Designing a minibinder against a Zn-dependent hydrolase

A glutamate, a charged residue among leucines, a proline and several aromatic rings, marks the site considered here on a Zn-dependent hydrolase from Actinomycetes. The binder is a minibinder of 80 residues. All structures and binding effects below are computed, and none has been measured.

Target sequence: MKIIRYAHATVELEKEKTRLLFDPGEWGERPDLTEFDAVLITHDHFDHVDIDAVVAAQEAKPNLAVYGSPGLAAKIPGLVEVSEGDTFTVGPFSIRVVGSAQAQASIYDDVIPNVGYVVDETVLHPGDAYQPVANIPVLLLPMEGPWTKRAEQEEYLAEFKPQRLIGIHDILLNDFGRGFAKKNLEGFAARIGAQAIWLDFGEAYEL

Starting binder sequence: MNVDDLTDEQMDSYMDALSRLESALFNKLSDEKMDALAEEIASEFTIEEIESMKEFYDAFYIDDFPEMEELLDRILDILN

Here is the predicted structure of the unmutated complex.
């Protein structure tokens, strides 16, 4: 399985010529969605889904499969809404859906649906939440955002102990801020005996 | 303030406050909820700390999200 990082939370998984794209948001560079077999969306925020781009890709490639959290089908016709506990397949990939809500940074925030995707019991894309999945081989870990308080991240990682960490969710940081986020990722991994993997945009990691 | 002088604890505190403001902006909170959050953050920090947080934001974050800087200035106005 190949993991390719794009901007922010946009990630590609490739296995046996099947290509999945997660969270094609409005910010930053992302690949042409029509090049993928499926698009999978964690939640309805514009930094995780460019709705107009997904709809345009569906028109250009009518067999593009699109999955997303509850409520997204009202905005993206033909999207298959998925919820915690659902399982499905896309080509050789087996996918298990975890979680139900975005992590809340403030009591003043509305809570919106958020799902995480466990792919081949190997890669977890959590969206904007800490998902209760123990010993995952690869966790995509948000490094900036409303739930990225260090103590909470440390408690989560100590409890669930992923084997590898790939940093995501950093589009609002500049190059200096990304350097700090990378330092934090390395520290998080060291504390639990995990491997830290920092991919620049367009870089790939082979499992 | 020189961002090199910030402790990891101060940087974490500033990132926490900034992430709460970021969430409010992305969720498009009502004016009433935004006012309440701004007052809450104003109660947690001094003027000097909010000014330091602005310098931290300028040093670590992209410069094309002006709504964040406007919100931090609003918090300074509450404190002044």
């Amino acid at each position: 399985m190949k993991i390719i990082r794009y901007a922010h939370a946009t990630v590609e998984l490739e296995k046996e010529k099947t290509r999945l794209l997660f969270d094609p948001g409005e910010w930053g560079e992302r690949p042409d969605l029509t090049e993928f077999d499926a698009v999978l969306i964690t939640h309805d925020h514009f930094d995780h889904v460019d709705i107009d781009a997904v709809v345009a890709a569906q028109e250009a490639k009518p067999n593009l499969a699109v999955y997303g959290s509850p409520g997204l089908a009202a905005k993206i016709p033909g999207l298959v809404e998925v919820s915690e506990g659902d399982t499905f397949t896309v080509g050789p990939f087996s996918i298990r859906v975890v979680g139900s809500a975005q992590a809340q940074a403030s009591i003043y925030d509305d809570v919106i649906p958020n799902v995480g995707y466990v792919v081949d019991e190997t890669v977890l894309h959590p969206g904007d939440a800490y998902q209760p999945v123990a010993n995952i081989p690869v966790l995509l870990l948000p490094m900036e955002g409303p739930w990225t308080k260090r103590a909470e991240q440390e408690e989560y990682l100590a409890e669930f102990k992923p084997q590898r960490l790939i940093g995501i969710h950093d589009i609002l940081l500049n190059d200096f801020g990304r350097g700090f986020a990378k330092k934090n990722l390395e520290g998080f991994a060291a504390r639990i005996g995990a491997q830290a993997i920092w991919l620049d945009f367009g870089e790939a990691y082979e499992l | 303030m020189n961002v090199d002088d910030l402790t990891d604890e101060q940087m974490d505190s500033y990132m926490d406050a900034l992430s709460r403001l970021e969430s409010a902006l992305f969720n498009k909170l009502s004016d009433e909820k935004m006012d309440a959050l701004a007052e809450e953050i104003a109660s947690e920090f001094t003027i000097e700390e909010i000014e330091s947080m602005k310098e931290f934001y300028d040093a670590f974050y992209i410069d094309d999200f002006p709504e964040m800087e406007e919100l931090l200035d609003r918090i300074l106005d509450i404190l002044n």

That glutamate is the target's E144. The binder's first helix runs past it, touching target residues W27, F46 and P146, while its third helix and the following loop meet the target's stretch from L172 to F180. Each variant is made from the working design, the best so far, and compared with it.

The first variant changes A to G at position 36 in the second helix, where the alanine rests against the target's Y108. The substitution is predicted to be tolerated, with no real gain, and the working design stays as it is. Glycine has no lasting contact with the target, which suggests that the alanine's methyl group contributes little.

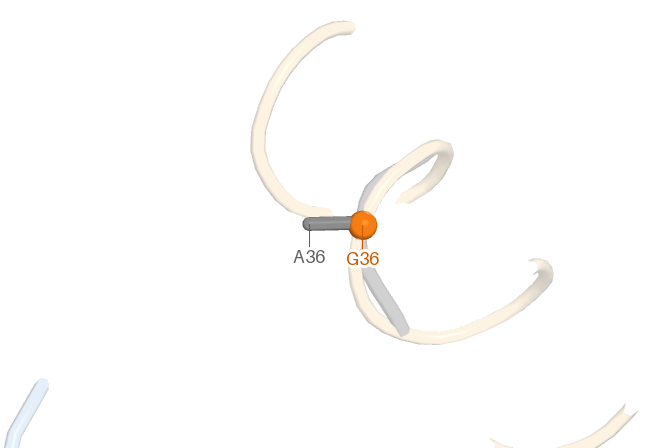
A to G at position 36, with the old binder laid onto the new pose, the old side chain gray and the new residue orange; target residues, blue in close-ups, are too distant to appear. Each close-up shows one of several predicted models, with close polar atoms joined by dashes; some don't hold up in repeat predictions, and the text doesn't count them.

Next comes Y to Q at position 61, in the loop after the third helix. The tyrosine lies against the target's E144, L172 and L173 and makes a backbone hydrogen bond to N174. The modelled interaction gets much weaker, and tyrosine stays. The variant cannot be placed reliably on the target, plausibly because a flexible, polar glutamine cannot replace a broad ring against the leucines.

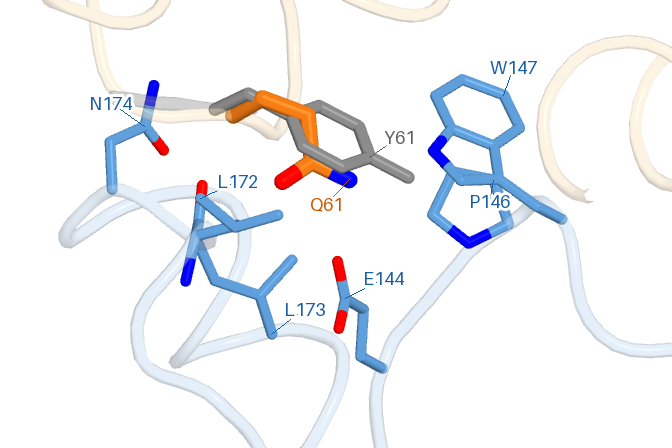
Y to Q at position 61, with target residues E144, P146, W147, L172, L173 and N174.

Another variant pairs L to Q at position 29 with A to R at position 59. L29, in the loop after the first helix, touches the target's Y108, and A59, in the third helix, has a backbone hydrogen bond to the target's N174. Predicted binding is about unchanged, so neither is kept. R59 retains that bond and reaches the target's F176, while Q29 only grazes D109. Elsewhere the binder loses a hydrogen bond to H45, a salt bridge to D110 and another contact with Y108, so gains and losses may cancel.

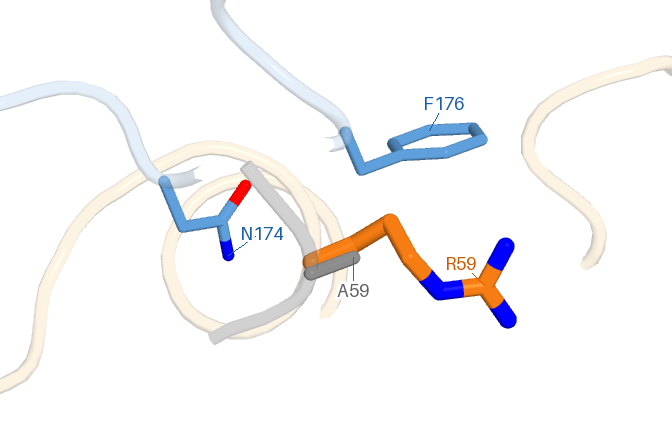
A to R at position 59, with target residues N174 and F176.

Three substitutions then come together: D to E at position 4, F to L at position 26 and I to T at position 62. D4 is a loop residue with no stable target contact. F26, in the first helix, leans on the target's W27 and F46, and the loop residue I62 meets the target's L172 through packing and a hydrogen bond between backbones. The variant is predicted to strengthen binding greatly and becomes the working design.

L26 keeps both aromatic partners and adds P146, T62 preserves the contacts with L172, and E4 remains free. The binder's E22 gains contact with P146, its K28 with F46, and its N27 a hydrogen bond to D109, while its M11 and D12 let go of F180 and R150. The smaller leucine may allow the helix to settle differently, but no single substitution can take the credit.

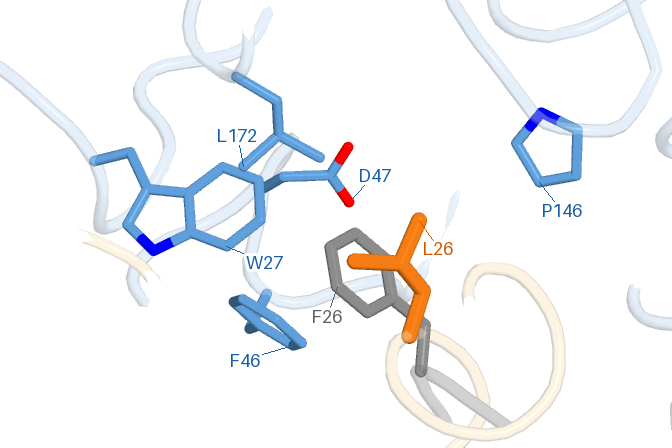
F to L at position 26, with target residues W27, F46, D47, P146 and L172.

The next variant combines E to N at position 22, Y to F at position 61 and F to Y at position 65. E22, in the first helix, touches the target's P146 and L172, close to the like charge of E144. Y61 sits on the target's E144, L172 and L173, and the loop residue F65 on W27 and L172. The result is inferior by the score and is set aside. Both rings keep their contacts and the binder's A36 meets Y108, but N22 only brushes its neighbors. Lost packing may outweigh any relief of charge repulsion, though the changed ring hydroxyls could also matter.

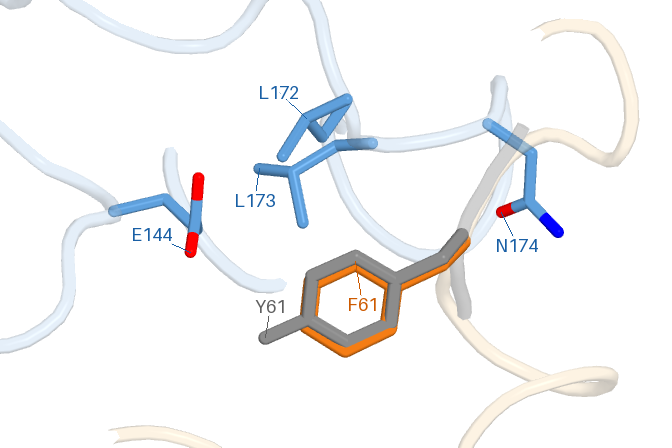
Y to F at position 61, with target residues E144, L172, L173 and N174.

V to I at position 3, E to I at position 22 and F to Y at position 60 are tried together. V3, in a loop, has no regular partner, and E22 rests on the target's P146 and L172. F60, in the third helix, covers the target's F176, G177 and F180 and bonds backbone to backbone with N174. The combination is predicted to be severely damaging and is dropped. No dependable arrangement of the complex emerges, so contacts cannot explain why. A branched side chain at 22 or a hydroxyl at 60 might fit poorly.

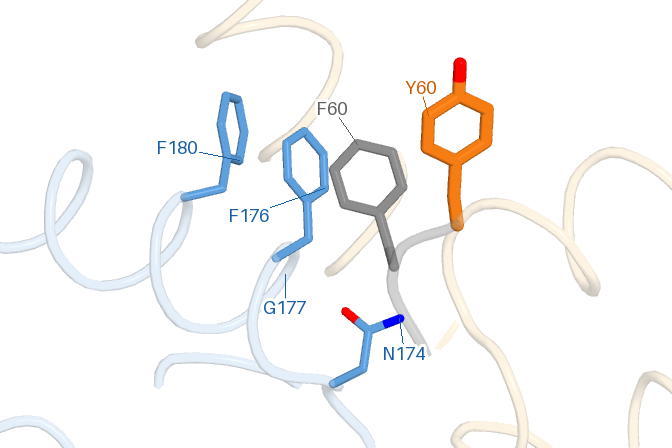
F to Y at position 60, with the variant laid onto the earlier design's pose beside target residues N174, F176, G177 and F180.

A to W at position 59 replaces the alanine whose backbone bonds to the target's N174. The modelled interaction holds about steady, and alanine remains. Tryptophan keeps the bond and lies against the target's F176, as arginine did, so reaching that ring seems insufficient by itself.

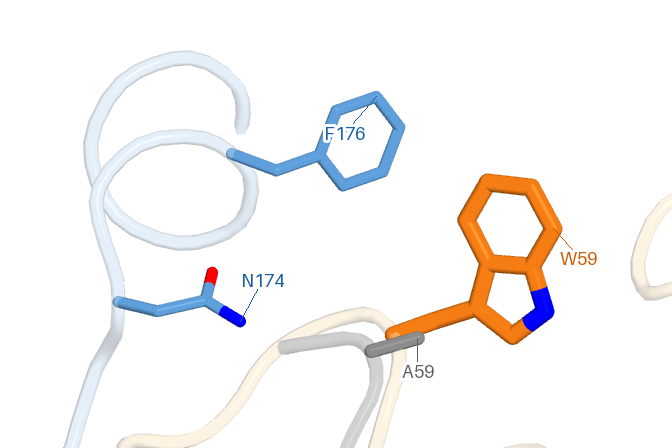
A to W at position 59, with target residues N174 and F176.

L to I at position 25 alters a residue of the first helix that has no persistent target contact. It is predicted to be advantageous and enters the working design. I25 just skims the target's F46, and the binder's F65 gains contact with I171. With so little direct contact, the benefit may come from a small adjustment in the binder's own packing.

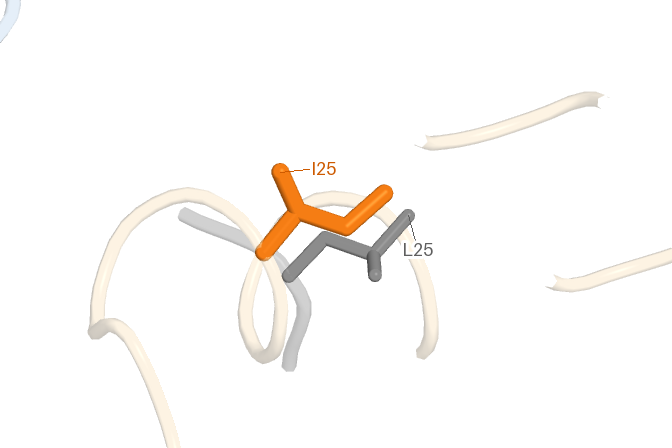
L to I at position 25, with no target residue near enough to be drawn.

The following variant carries L to Y at position 29 and A to T at position 59. By now L29 has no stable partner on the target, while A59 still has its backbone bond to N174. The pair is superior by the score, and both are carried forward. Y29 forms a hydrogen bond with the target's D109, and T59 keeps the backbone bond while touching F176. Since other residues at 59 reached F176 without a gain, the new hydrogen bond is an attractive explanation, but neither substitution is tested alone.

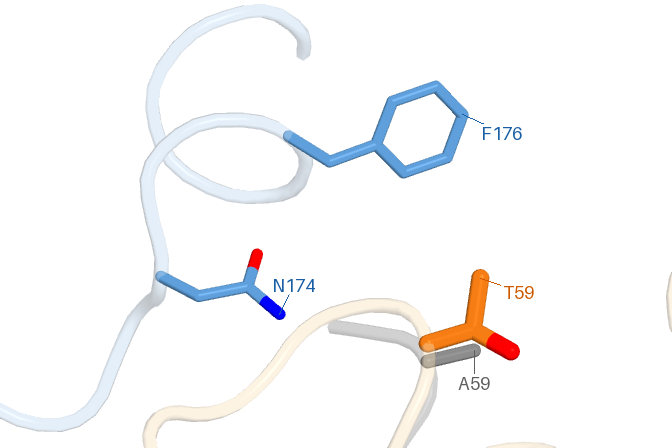
A to T at position 59, with target residues N174 and F176.

E to A at position 22 shortens the glutamate that lies on the target's P146 and L172 near E144. This is predicted to weaken binding, and glutamate is retained. Alanine still touches P146 but no longer reaches L172. As the asparagine variant also hinted, packing here appears to be worth more than removing the like charge.

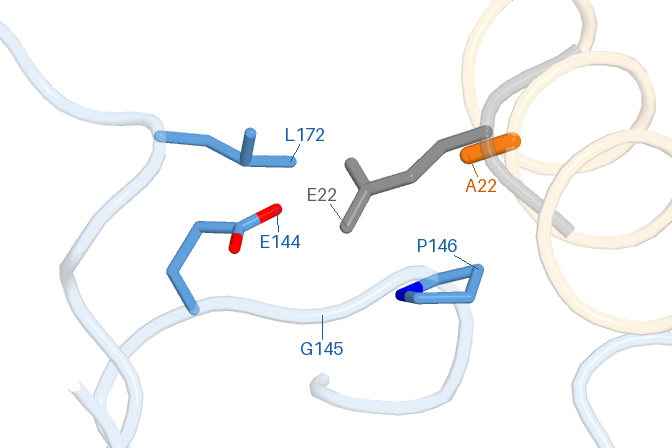
E to A at position 22, with target residues E144, G145, P146 and L172.

K to W at position 28 changes a loop lysine that rests on the target's F46. The modelled interaction gets weaker, so lysine stays. Tryptophan touches the same residue, and the contacts do not explain the difference. A rigid ring may be harder to accommodate than a flexible chain.

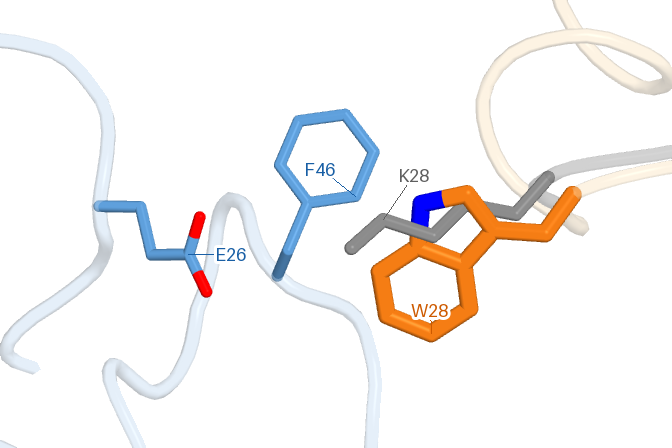
K to W at position 28, with target residues E26 and F46.

N to A at position 27 is then paired with Y to F at position 61. N27, in the first helix, hydrogen bonds to the target's H45, and Y61 contacts the target's E144 and L172 through N174. The variant is far inferior by the score and is discarded. A27 loses contact with the target and the binder's F65 leaves I171, while F61 keeps the tyrosine's partners. The missing H45 bond is a likely cause, but both variants containing F61 fare poorly, so the tyrosine hydroxyl may count too.

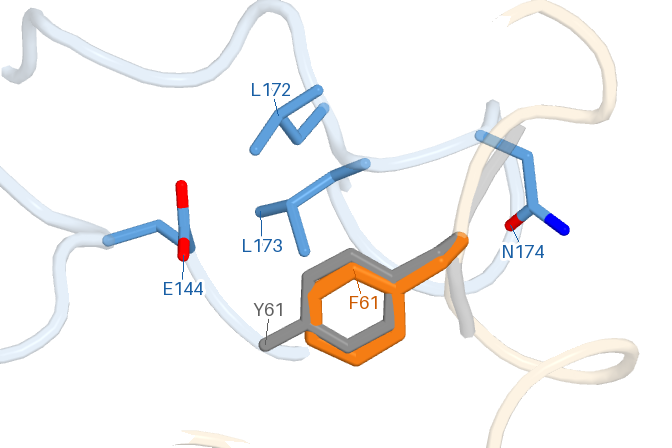
Y to F at position 61, beside target residues E144, L172, L173 and N174.

Another variant joins S to G at position 19, F to V at position 65 and M to F at position 68. S19, in the first helix, touches the target's P146, F65 spans the target's W27, I171 and L172, and M68, in the fourth helix, has no consistent contact. The set is predicted to be damaging and is not adopted. F68 reaches L172, but V65 loses I171 and G19 hardly meets P146. The new ring may not repay what the smaller residues give up, and glycine can also loosen a helix.

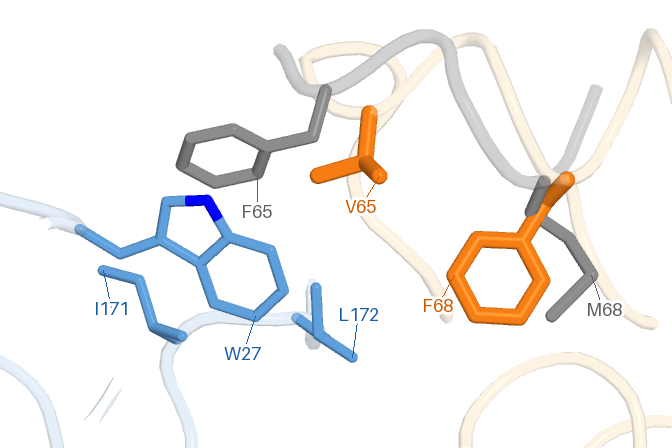
F to V at position 65 and M to F at position 68, with target residues W27, I171 and L172.

L to D at position 26 comes with Y to R at position 61. L26 now nestles among the target's W27, F46, D47 and P146, and Y61 lies on its E144, L172 and L173. These substitutions are predicted to weaken binding sharply, and neither is kept. R61 holds the old contacts and adds a salt bridge to E144, but D26 makes only glancing contact with H45, F46 and P146, and the binder's E22 loses L172. A carboxylate probably suits this largely nonpolar patch badly, especially near the target's D47, although arginine may share the blame.

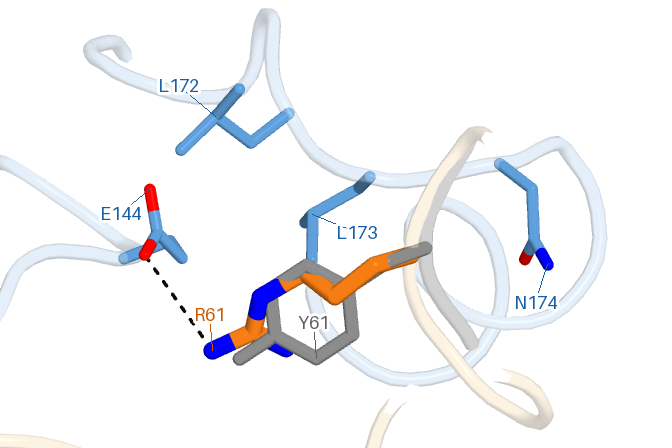
Y to R at position 61, with target residues E144, L172, L173 and N174.

M to E at position 15 affects a methionine in the first helix that began against the target's F180 but no longer has a lasting contact. It is predicted to be tolerated without improvement, leaving the working design unchanged. Glutamate finds no steady partner either, which probably explains the indifference.

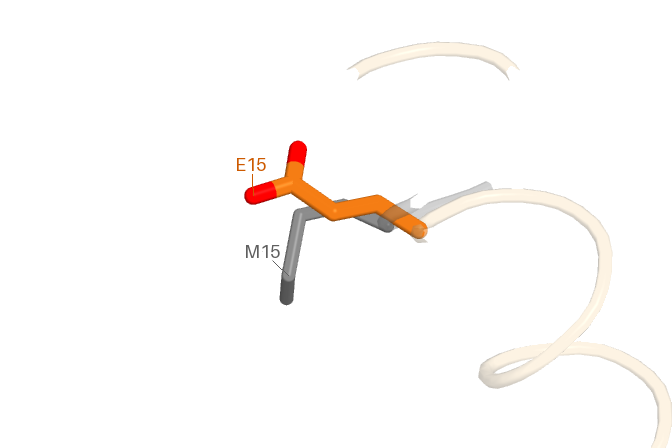
M to E at position 15, with no target residue close enough to be shown.

The best design overall carries D to E at position 4, L to I at position 25, F to L at position 26, L to Y at position 29, A to T at position 59 and I to T at position 62. It is far superior to the start by the score, and its interface is predicted with confidence.

Final binder sequence: MNVEDLTDEQMDSYMDALSRLESAILNKYSDEKMDALAEEIASEFTIEEIESMKEFYDTFYTDDFPEMEELLDRILDILN

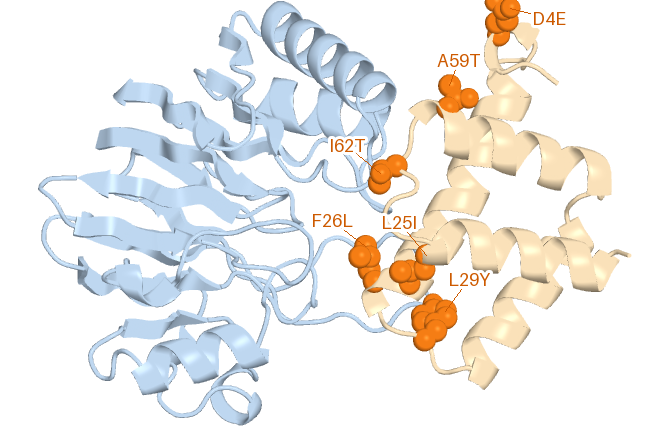
The whole final complex, with the target pale blue, the binder pale orange and side chains that differ from the start as orange spheres.

The predictions favor a binder that holds this target with two segments. In the first helix and its loop, they favor leucine at 26 against the target's W27, F46 and P146, isoleucine beside it at 25, and a glutamate at 22 that reaches L172. The binder's S19 and K28 add packing, while its S23, N27 and Y29 offer polar groups to the target's D109 and H45. In the second segment, binder positions 58 to 62 make backbone hydrogen bonds to the target's N174 and L172, and the aromatic F60, Y61 and F65 cover the surrounding nonpolar surface.

Binder positions 15, 36 and 59 appear permissive. The predictions disfavor shortening residue 22, placing tryptophan at 28 and replacing the tyrosine at 61. On the less certain evidence of combined substitutions, they also disfavor a negative charge at 26, losing the hydrogen bond at 27 and shrinking residue 65. Near the target's E144, they favor preserving packing over simply improving the match of charges.